Shaping a minibinder against a PRC-barrel domain

The starting design is an 83-residue minibinder that lays one strand along a strand of its target, a PRC-barrel domain-containing protein from Aneurinibacillus. All structures and binding outcomes here are computed, not measured.

Starting design: PSYFSEVREISEEEFIRIVENNRIFRVYGKGNLIALAEENPREGLLVYDNKRRKYYFVVLKAPRDVAMEVMKAAIEYVEEYLA

Target: MQRARDIIGLPVIELKRGKEVGYVHDLLFNERMELAGLLLVEKNFLRKGKYVPAEAICAIGADCVTITERAMVLFSSLPSNWICVQTGKAHMQNRMFITDTGEQLGFVEDVYFSAETGRIVGYELSNGILSDIMDGRKMIRSAPNIKMGEDTVIVSPGE

Modelled complex:
């Protein structure tokens, strides 16, 4: 199980040449909430725009991410229903989790996923700085009754 | 005096299965250790070591309501186990 904030910012190493090619800028998840790939900030470029597909990731380690030599693809377009953790208009971070009855559960602070399957395991929620200090944060497990909307995340009855 | 009797190393599969068991957890992190606890744990708490990629079940001496002090104590108990 990996926490997204522990992966964002890690160096990315291309294995064939042993070359540090950049840093993880963001994680990208598909419509099934499975890791689709990484957004990369290259060491020698000021702009982001490179996408590393999940199949090109060799390992997500504690200190770096390793990729194959053919991993970097110029970002031209990705499916509009794919979502990043922290970048773009429809990113996961800071979205409100609400029930279908309108109860607010908290804002997404972080995402936990399995590096082996790429599947999201759970969402870490914040209810503000004071609540987090006094009571800690809460993690809601990922389940089919959770729907990632455009502005919010809807939790239906079921678990 | 400790809340805990044992540190049990568990597999990632077992850890994720416990997390996926349709429950909300309180979460507290310190350094590379992350504690996850149900509101009213009967048997213990989960601790995840991100650096070592190790997963632990920290066994409670008795059932109790979880609070921040218990979660901090679970992390410290694992730190002592690892030392």
């Amino acid at each position: 199980m990996q926490r997204a904030r522990d992966i964002i910012g890690l160096p990315v190493i291309e294995l064939k040449r042993g070359k540090e090619v950049g840093y993880v800028h963001d994680l990208l998840f598909n419509e099934r909430m499975e890791l689709a790939g990484l957004l990369l900030v290259e060491k020698n470029f000021l702009r982001k725009g490179k996408y590393v597909p999940a199949e090109a990731i060799c390992a997500i380690g504690a200190d770096c991410v390793t990729i194959t030599e053919r991993a970097m693809v110029l970002f031209s377009s990705l499916p509009s229903n794919w979502i990043c953790v922290q970048t773009g208009k429809a990113h996961m971070q800071n979205r409100m989790f609400i029930t279908d009855t309108g109860e607010q559960l908290g804002f997404v602070e972080d995402v936990y996923f399995s590096a082996e399957t790429g599947r999201i395991v759970g969402y870490e929620l914040s209810n503000g700085i004071l609540s987090d200090i006094m009571d800690g944060r809460k993690m809601i497990r990922s389940a089919p009754n959770i729907k990632m909307g455009e502005d919010t995340v809807i939790v239906s009855p079921g678990e | 005096p400790s809340y805990f009797s044992e540190v049990r190393e568990i597999s990632e599969e077992e850890f994720i299965r416990i997390v996926e068991n349709n429950r909300i957890f309180r979460v507290y992190g310190k350094g590379n250790l992350i504690a996850l606890a149900e509101e009213n744990p009967r048997e213990g708490l989960l601790v995840y070591d991100n650096k070592r990629r190790k997963y632990y079940f920290v066994v409670l001496k008795a059932p109790r309501d979880v609070a921040m002090e218990v979660m901090k104590a679970a992390i410290e108990y694992v730190e002592e186990y690892l030392a």

Target residues are always marked as such, and all others are the binder's. On strand 2, F25 and V27 form backbone hydrogen bonds with target M139 and R137. On helix 1, F15 rests against target M1, while I16 and V19 cover target V121. Further along the binder's sheet, L36 meets target M139 and Y48 meets target M1. Each round is compared with the baseline, the best design so far.

Q: Loop residue R23 only grazes target M139 and R141. What does R23->P do?

A: It scores above the starting design and becomes the baseline. P23 forms a backbone hydrogen bond with target R141, and I16 gains contact with target M1. Proline restricts the backbone, so it may hold the loop in a shape that extends the strand pairing.

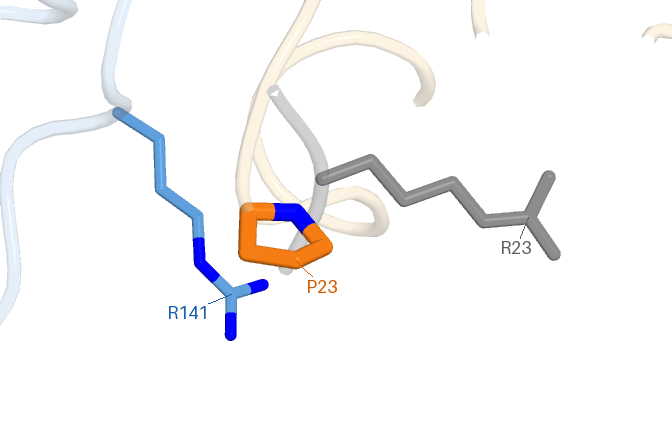
R23->P beside target R141, with the old side chain gray, the new one orange and the target blue. Throughout, dashed lines are the polar contacts of just the one model drawn; the description keeps to bonds found in a majority of the models.

Q: F25 pairs with the backbone of target M139, while V27 pairs with target R137 and leans on target M139. How does F25->E + V27->M fare?

A: The pair scores far below the baseline and is dropped. No reliable bound arrangement emerges. A charge near a nonpolar patch or a poorly fitting methionine could be responsible, and this round cannot separate them.

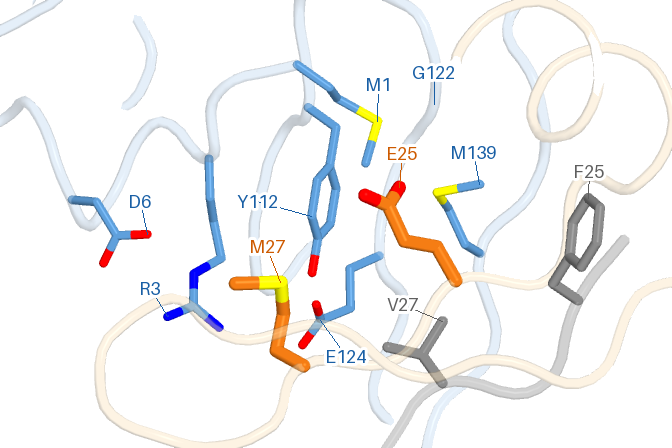
F25->E + V27->M laid onto the baseline pose, near target Y112, E124 and M139.

Q: What if V27, with those same contacts to target R137 and M139, gains one carbon through V27->I?

A: This outperforms the baseline in silico and is kept. I27 retains the backbone bond and nestles against target Y112, E124, R137, K138 and M139, although I34 and N50 lose their packing against target R3 and D6, respectively. Isoleucine probably fills the site better while keeping the branching near the backbone that suits a strand.

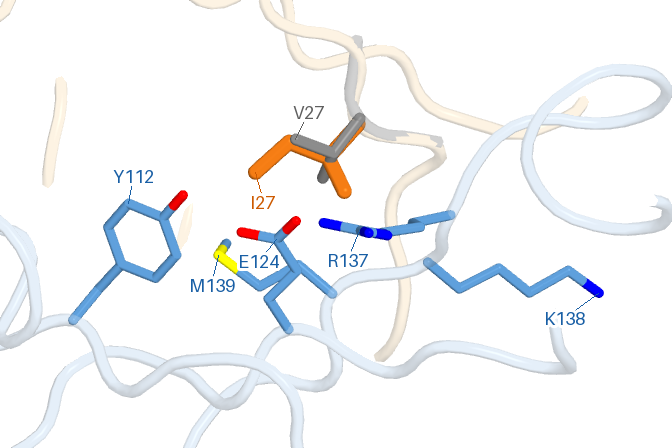
V27->I among target Y112, E124, R137, K138 and M139.

Q: R26 brushes target D135, R137 and K138, and Y48 lies against target M1. What follows from R26->Q + Y48->E?

A: The variant underperforms heavily in silico, so the baseline stays. Its position on the target is uncertain. Trading an aromatic ring for a charge beside a methionine is a plausible cause, but the replacement at 26 may also matter.

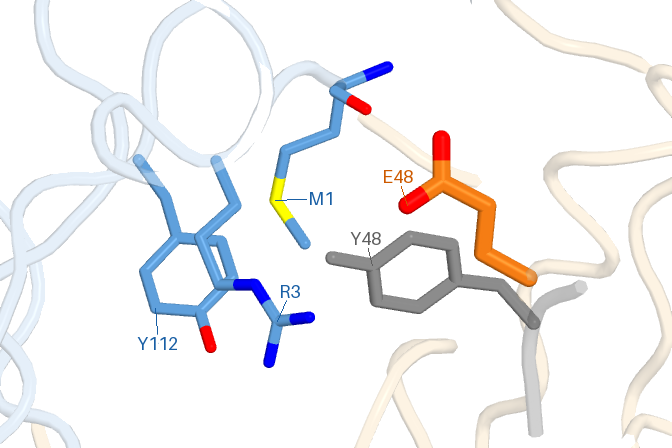
Y48->E laid onto the baseline pose, near target M1, R3 and Y112.

Q: Loop residue N22 has only glancing contact with target R141. How does N22->Y compare?

A: It scores about level with the baseline and is not kept. Y22 engages target R141 no more than asparagine does, and I24 loses contact with target I140. The larger side chain apparently finds little extra surface to cover.

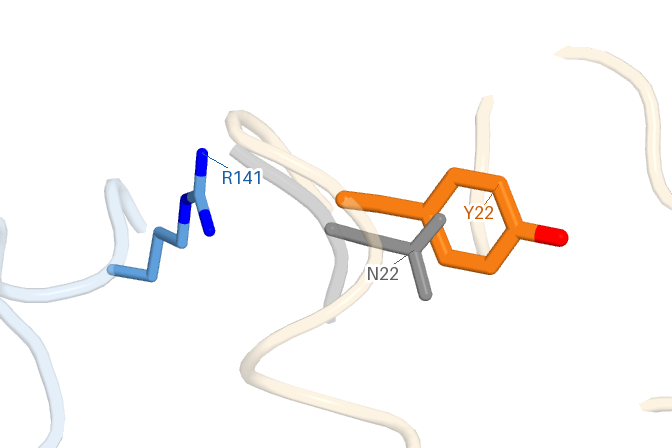
N22->Y beside target R141.

Q: F25 bonds to target M139 through its backbone. What is the effect of F25->L?

A: Leucine scores above the baseline and is carried forward. The backbone bond remains, P23 now rests against target R141, and I24 loses contact with target I140. The contacts at 25 do not explain the gain, though a smaller hydrophobic side chain might let the neighboring loop settle closer.

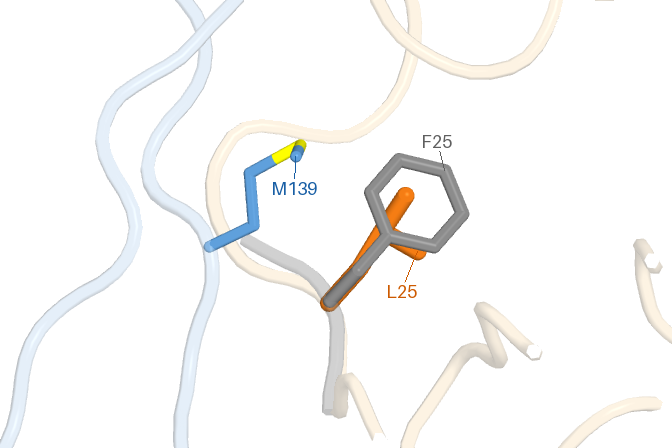
F25->L beside target M139.

Q: I27 touches target Y112, E124 and the stretch from target R137 to M139. Where does I27->M land?

A: It scores far below the baseline, and isoleucine stays. The binder has no dependable placement. Methionine is also hydrophobic, but longer and unbranched, so shape seems to matter here. This replacement alone could account for the drop with F25->E + V27->M, leaving the glutamate's effect unknown.

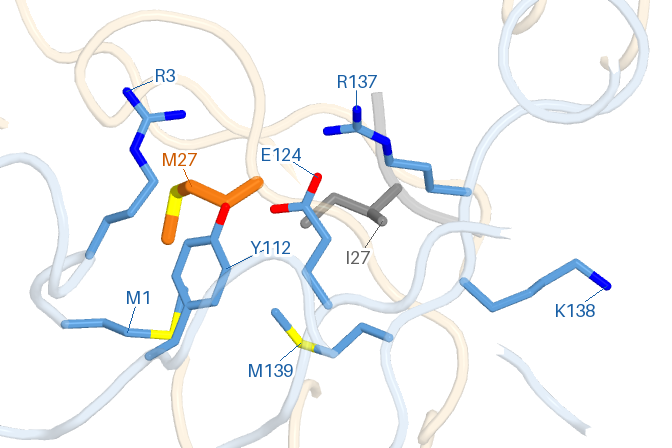
I27->M laid onto the baseline pose, near target Y112, E124, R137 and M139.

Q: L25 shares a backbone hydrogen bond with target M139. What happens with L25->S?

A: Serine underperforms by a wide margin in silico and is discarded. No convincing complex is predicted. Serine has the same backbone groups, so the leucine side chain probably supplies packing that holds the strand in position.

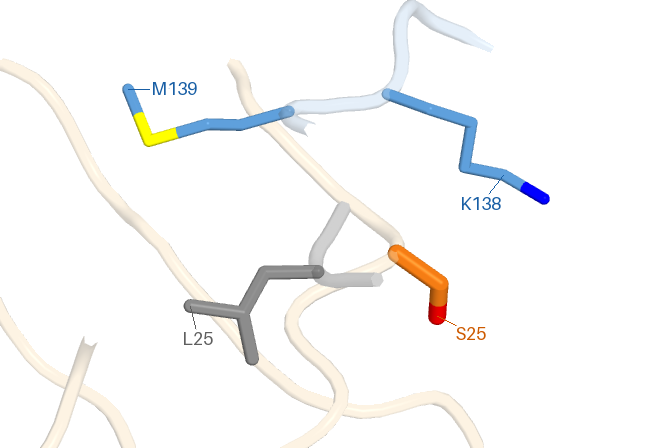
L25->S laid onto the baseline pose, near target K138 and M139.

Q: On helix 2, M68 rests against target D135 and G136. How does M68->Q do?

A: The two designs score about the same, and methionine remains. Q68 makes a hydrogen bond to the backbone of target G136, which may offset the packing it gives up.

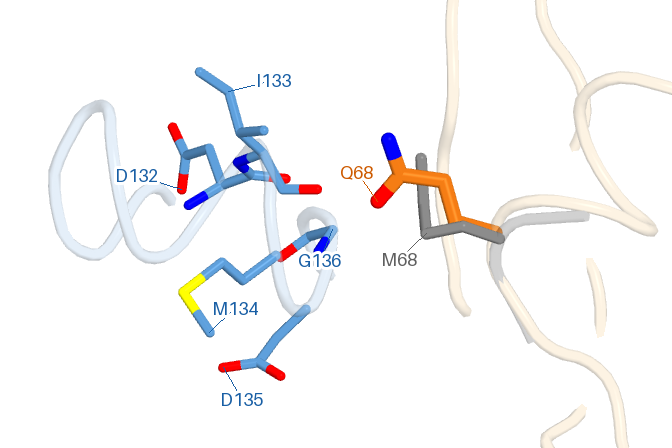
M68->Q beside target residues D132 through G136.

Q: V19 on helix 1 covers target V121. What comes of V19->T?

A: It scores far below the baseline and is set aside. T19 forms a hydrogen bond with target R141, but E20 loses its backbone bond to that residue and P23 its packing there. I16 also parts from target V121. Threonine is nearly valine's size, so the likely trouble is a hydroxyl disturbing a nonpolar patch. A new hydrogen bond can cost more than it brings.

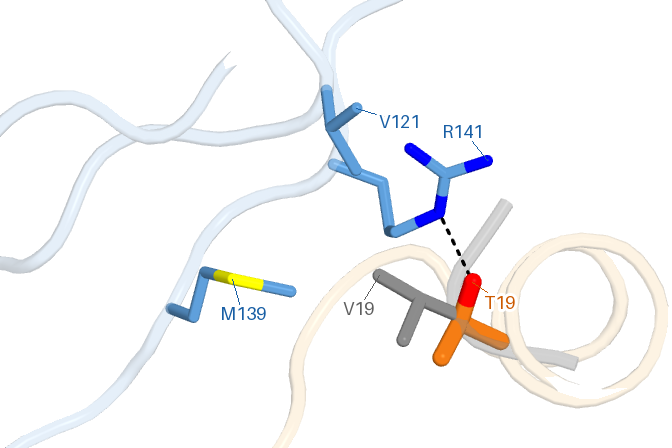
V19->T among target V121, M139 and R141.

Q: V19 touches target V121, while Y48 lies against target M1 and bonds to its backbone. What about V19->Y + Y48->G?

A: Together they greatly underperform in silico, and neither is kept. The modelling cannot place the binder with confidence. Tyrosine may crowd one site and glycine may leave a hole at the other, but their shares are unknown.

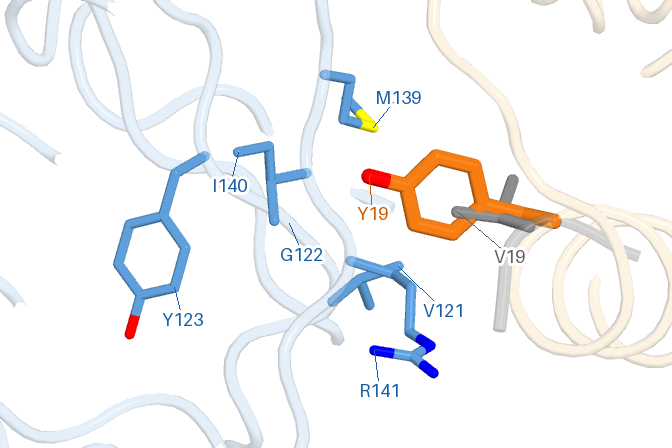
V19->Y laid onto the baseline pose, near target V121, Y123, M139 and R141.

Q: Y48 offers target M1 both packing and a hydrogen bond. How does the single replacement Y48->R perform?

A: Arginine scores far below tyrosine, which stays. Again there is no trustworthy bound structure. This round isolates position 48 and suggests that a flexible, charged chain cannot stand in for the ring.

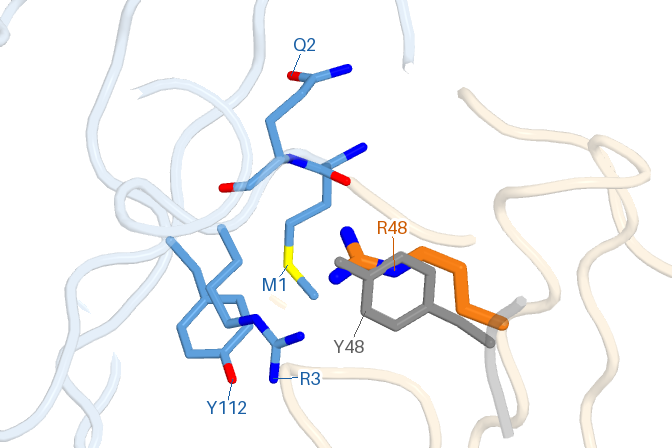
Y48->R laid onto the baseline pose, near target M1, Q2, R3 and Y112.

Q: E12 on helix 1 bonds to the backbone of target M1 and sits near another negative charge, target E116. What does E12->Y change?

A: It scores roughly even with the baseline and is not adopted. Y12 leans on target M1 and removes the like-charge pairing, but the hydrogen bond goes, as does the contact of V19 with target V121. The gains and losses plausibly cancel.

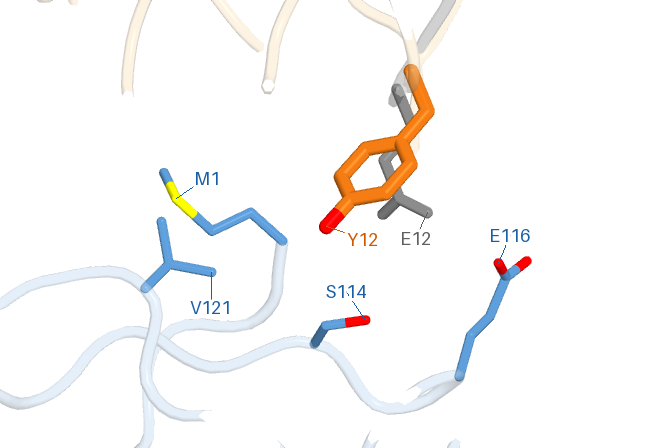
E12->Y among target M1, S114, E116 and V121.

Q: Loop residue N50 hydrogen-bonds to target D6, and R53 on strand 5 to the backbone of target I60 and G61. What is the result of N50->R + R53->W?

A: The pair outperforms the baseline in silico, and both are carried forward. R50 forms a salt bridge with target D6 and lies against target R3 and D6, despite the like charge of the two arginines. W53 covers target Q2, I60, G61 and A62. Y48 gains contact with target Y112 but loses its hydrogen bond to target M1. The salt bridge, the broader packing or both may explain the gain.

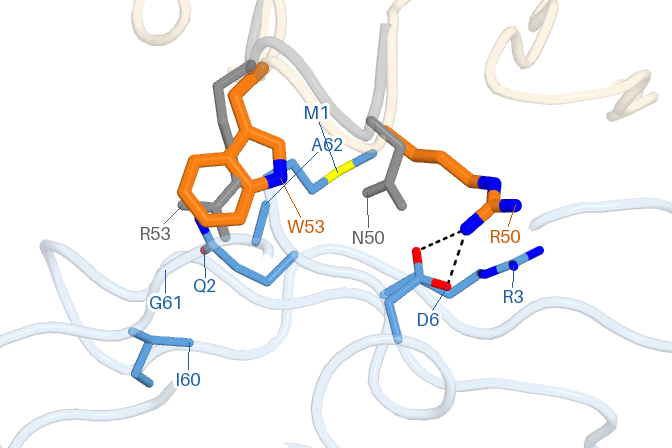
N50->R + R53->W among target Q2, R3, D6, I60, G61 and A62.

Q: M68 still sits against target D135 and G136. How does M68->R compare?

A: It scores on a par with the baseline, which stands. R68 merely skims target I133 and forms no salt bridge with target D135. Together with the glutamine result, this suggests that position 68 contributes little.

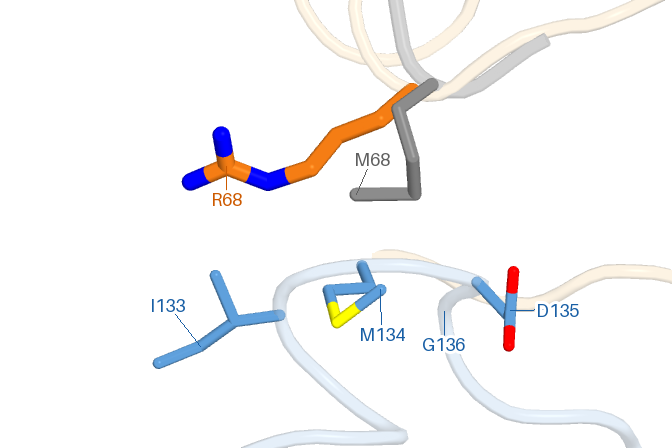
M68->R beside target I133, M134, D135 and G136.

Q: L25 pairs with the backbone of target M139. What does L25->A do?

A: Alanine underperforms sharply in silico and is dropped. The prediction settles on no clear binding mode. Alanine is nonpolar yet fares like serine, so this position appears to need bulk, which both leucine and phenylalanine provide.

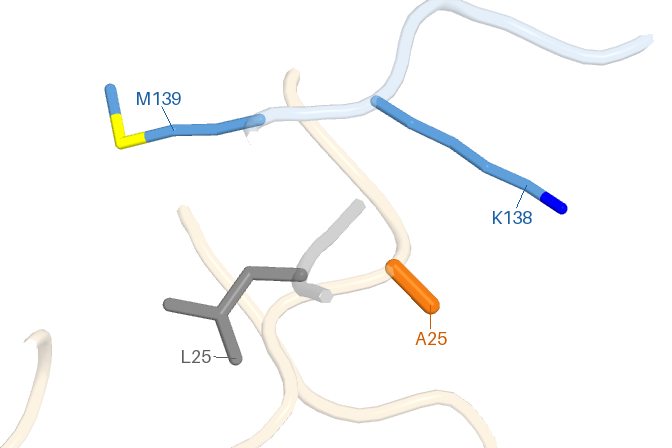
L25->A laid onto the baseline pose, near target K138 and M139.

Q: R50 has a salt bridge to target D6 but also lies against the positive target R3. Which way does R50->G go?

A: It scores below the baseline, so arginine stays. G50 makes no lasting contact with the target, and W53 loses target A62. Y48 regains its bond to target M1 but leaves target Y112. Arginine's contacts seem to outweigh the repulsion, although glycine may also loosen the loop.

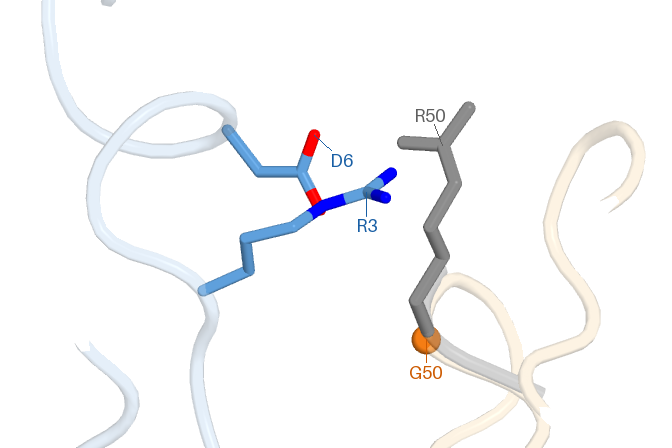
R50->G beside target R3 and D6.

Q: N22 lightly touches target R141, and L36 on strand 3 presses against target M139. How does N22->R + L36->S fare?

A: The combination scores far below the baseline and is not kept. It yields no reliable model of the complex. Since position 22 tolerates tyrosine, losing the hydrophobic leucine is the likelier cause, but an arginine near target R141 could also be repelled.

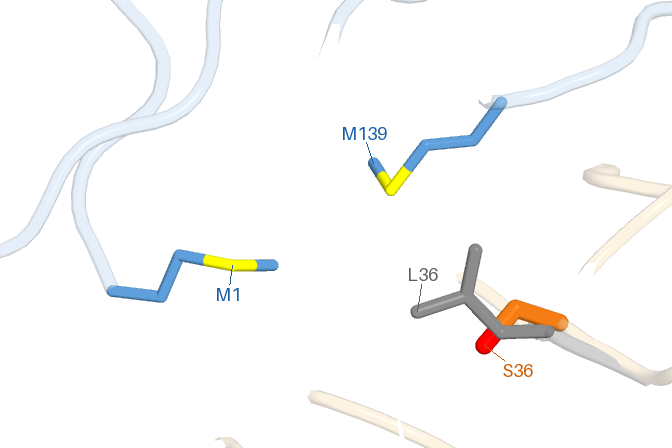
L36->S laid onto the baseline pose, near target M1 and M139.

The best design overall carries R23->P + F25->L + V27->I + N50->R + R53->W. It scores far above the start, and its interface is predicted with confidence.

Final design: PSYFSEVREISEEEFIRIVENNPILRIYGKGNLIALAEENPREGLLVYDRKRWKYYFVVLKAPRDVAMEVMKAAIEYVEEYLA

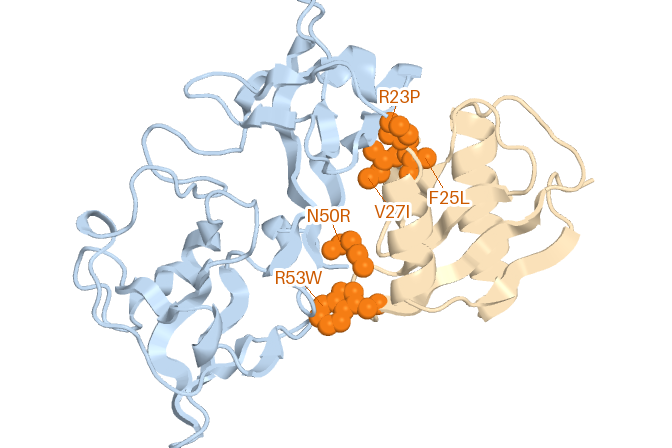
The whole final complex, with the target pale blue, the binder pale orange and side chains that differ from the start as orange spheres.

The predictions favor a binder that pairs its backbone with target R137, M139 and R141 and supports that pairing with well-fitted hydrophobic side chains. That means proline at 23, a bulky nonpolar residue at 25, with leucine ahead of phenylalanine, and a branched one at 27, with isoleucine ahead of valine. Around this strand, they favor valine at 19 against target V121, tyrosine at 48 against target M1 and Y112, and probably leucine at 36 against target M139. Arginine at 50 and tryptophan at 53 are favored as a pair, reaching target D6 and the surface around target G61.

Positions 12, 22 and 68 are indifferent to the single replacements tried. For predicted binding, the choices to avoid are small side chains at 25, methionine at 27, polar threonine at 19, glycine at 50 and loss of the ring at 48.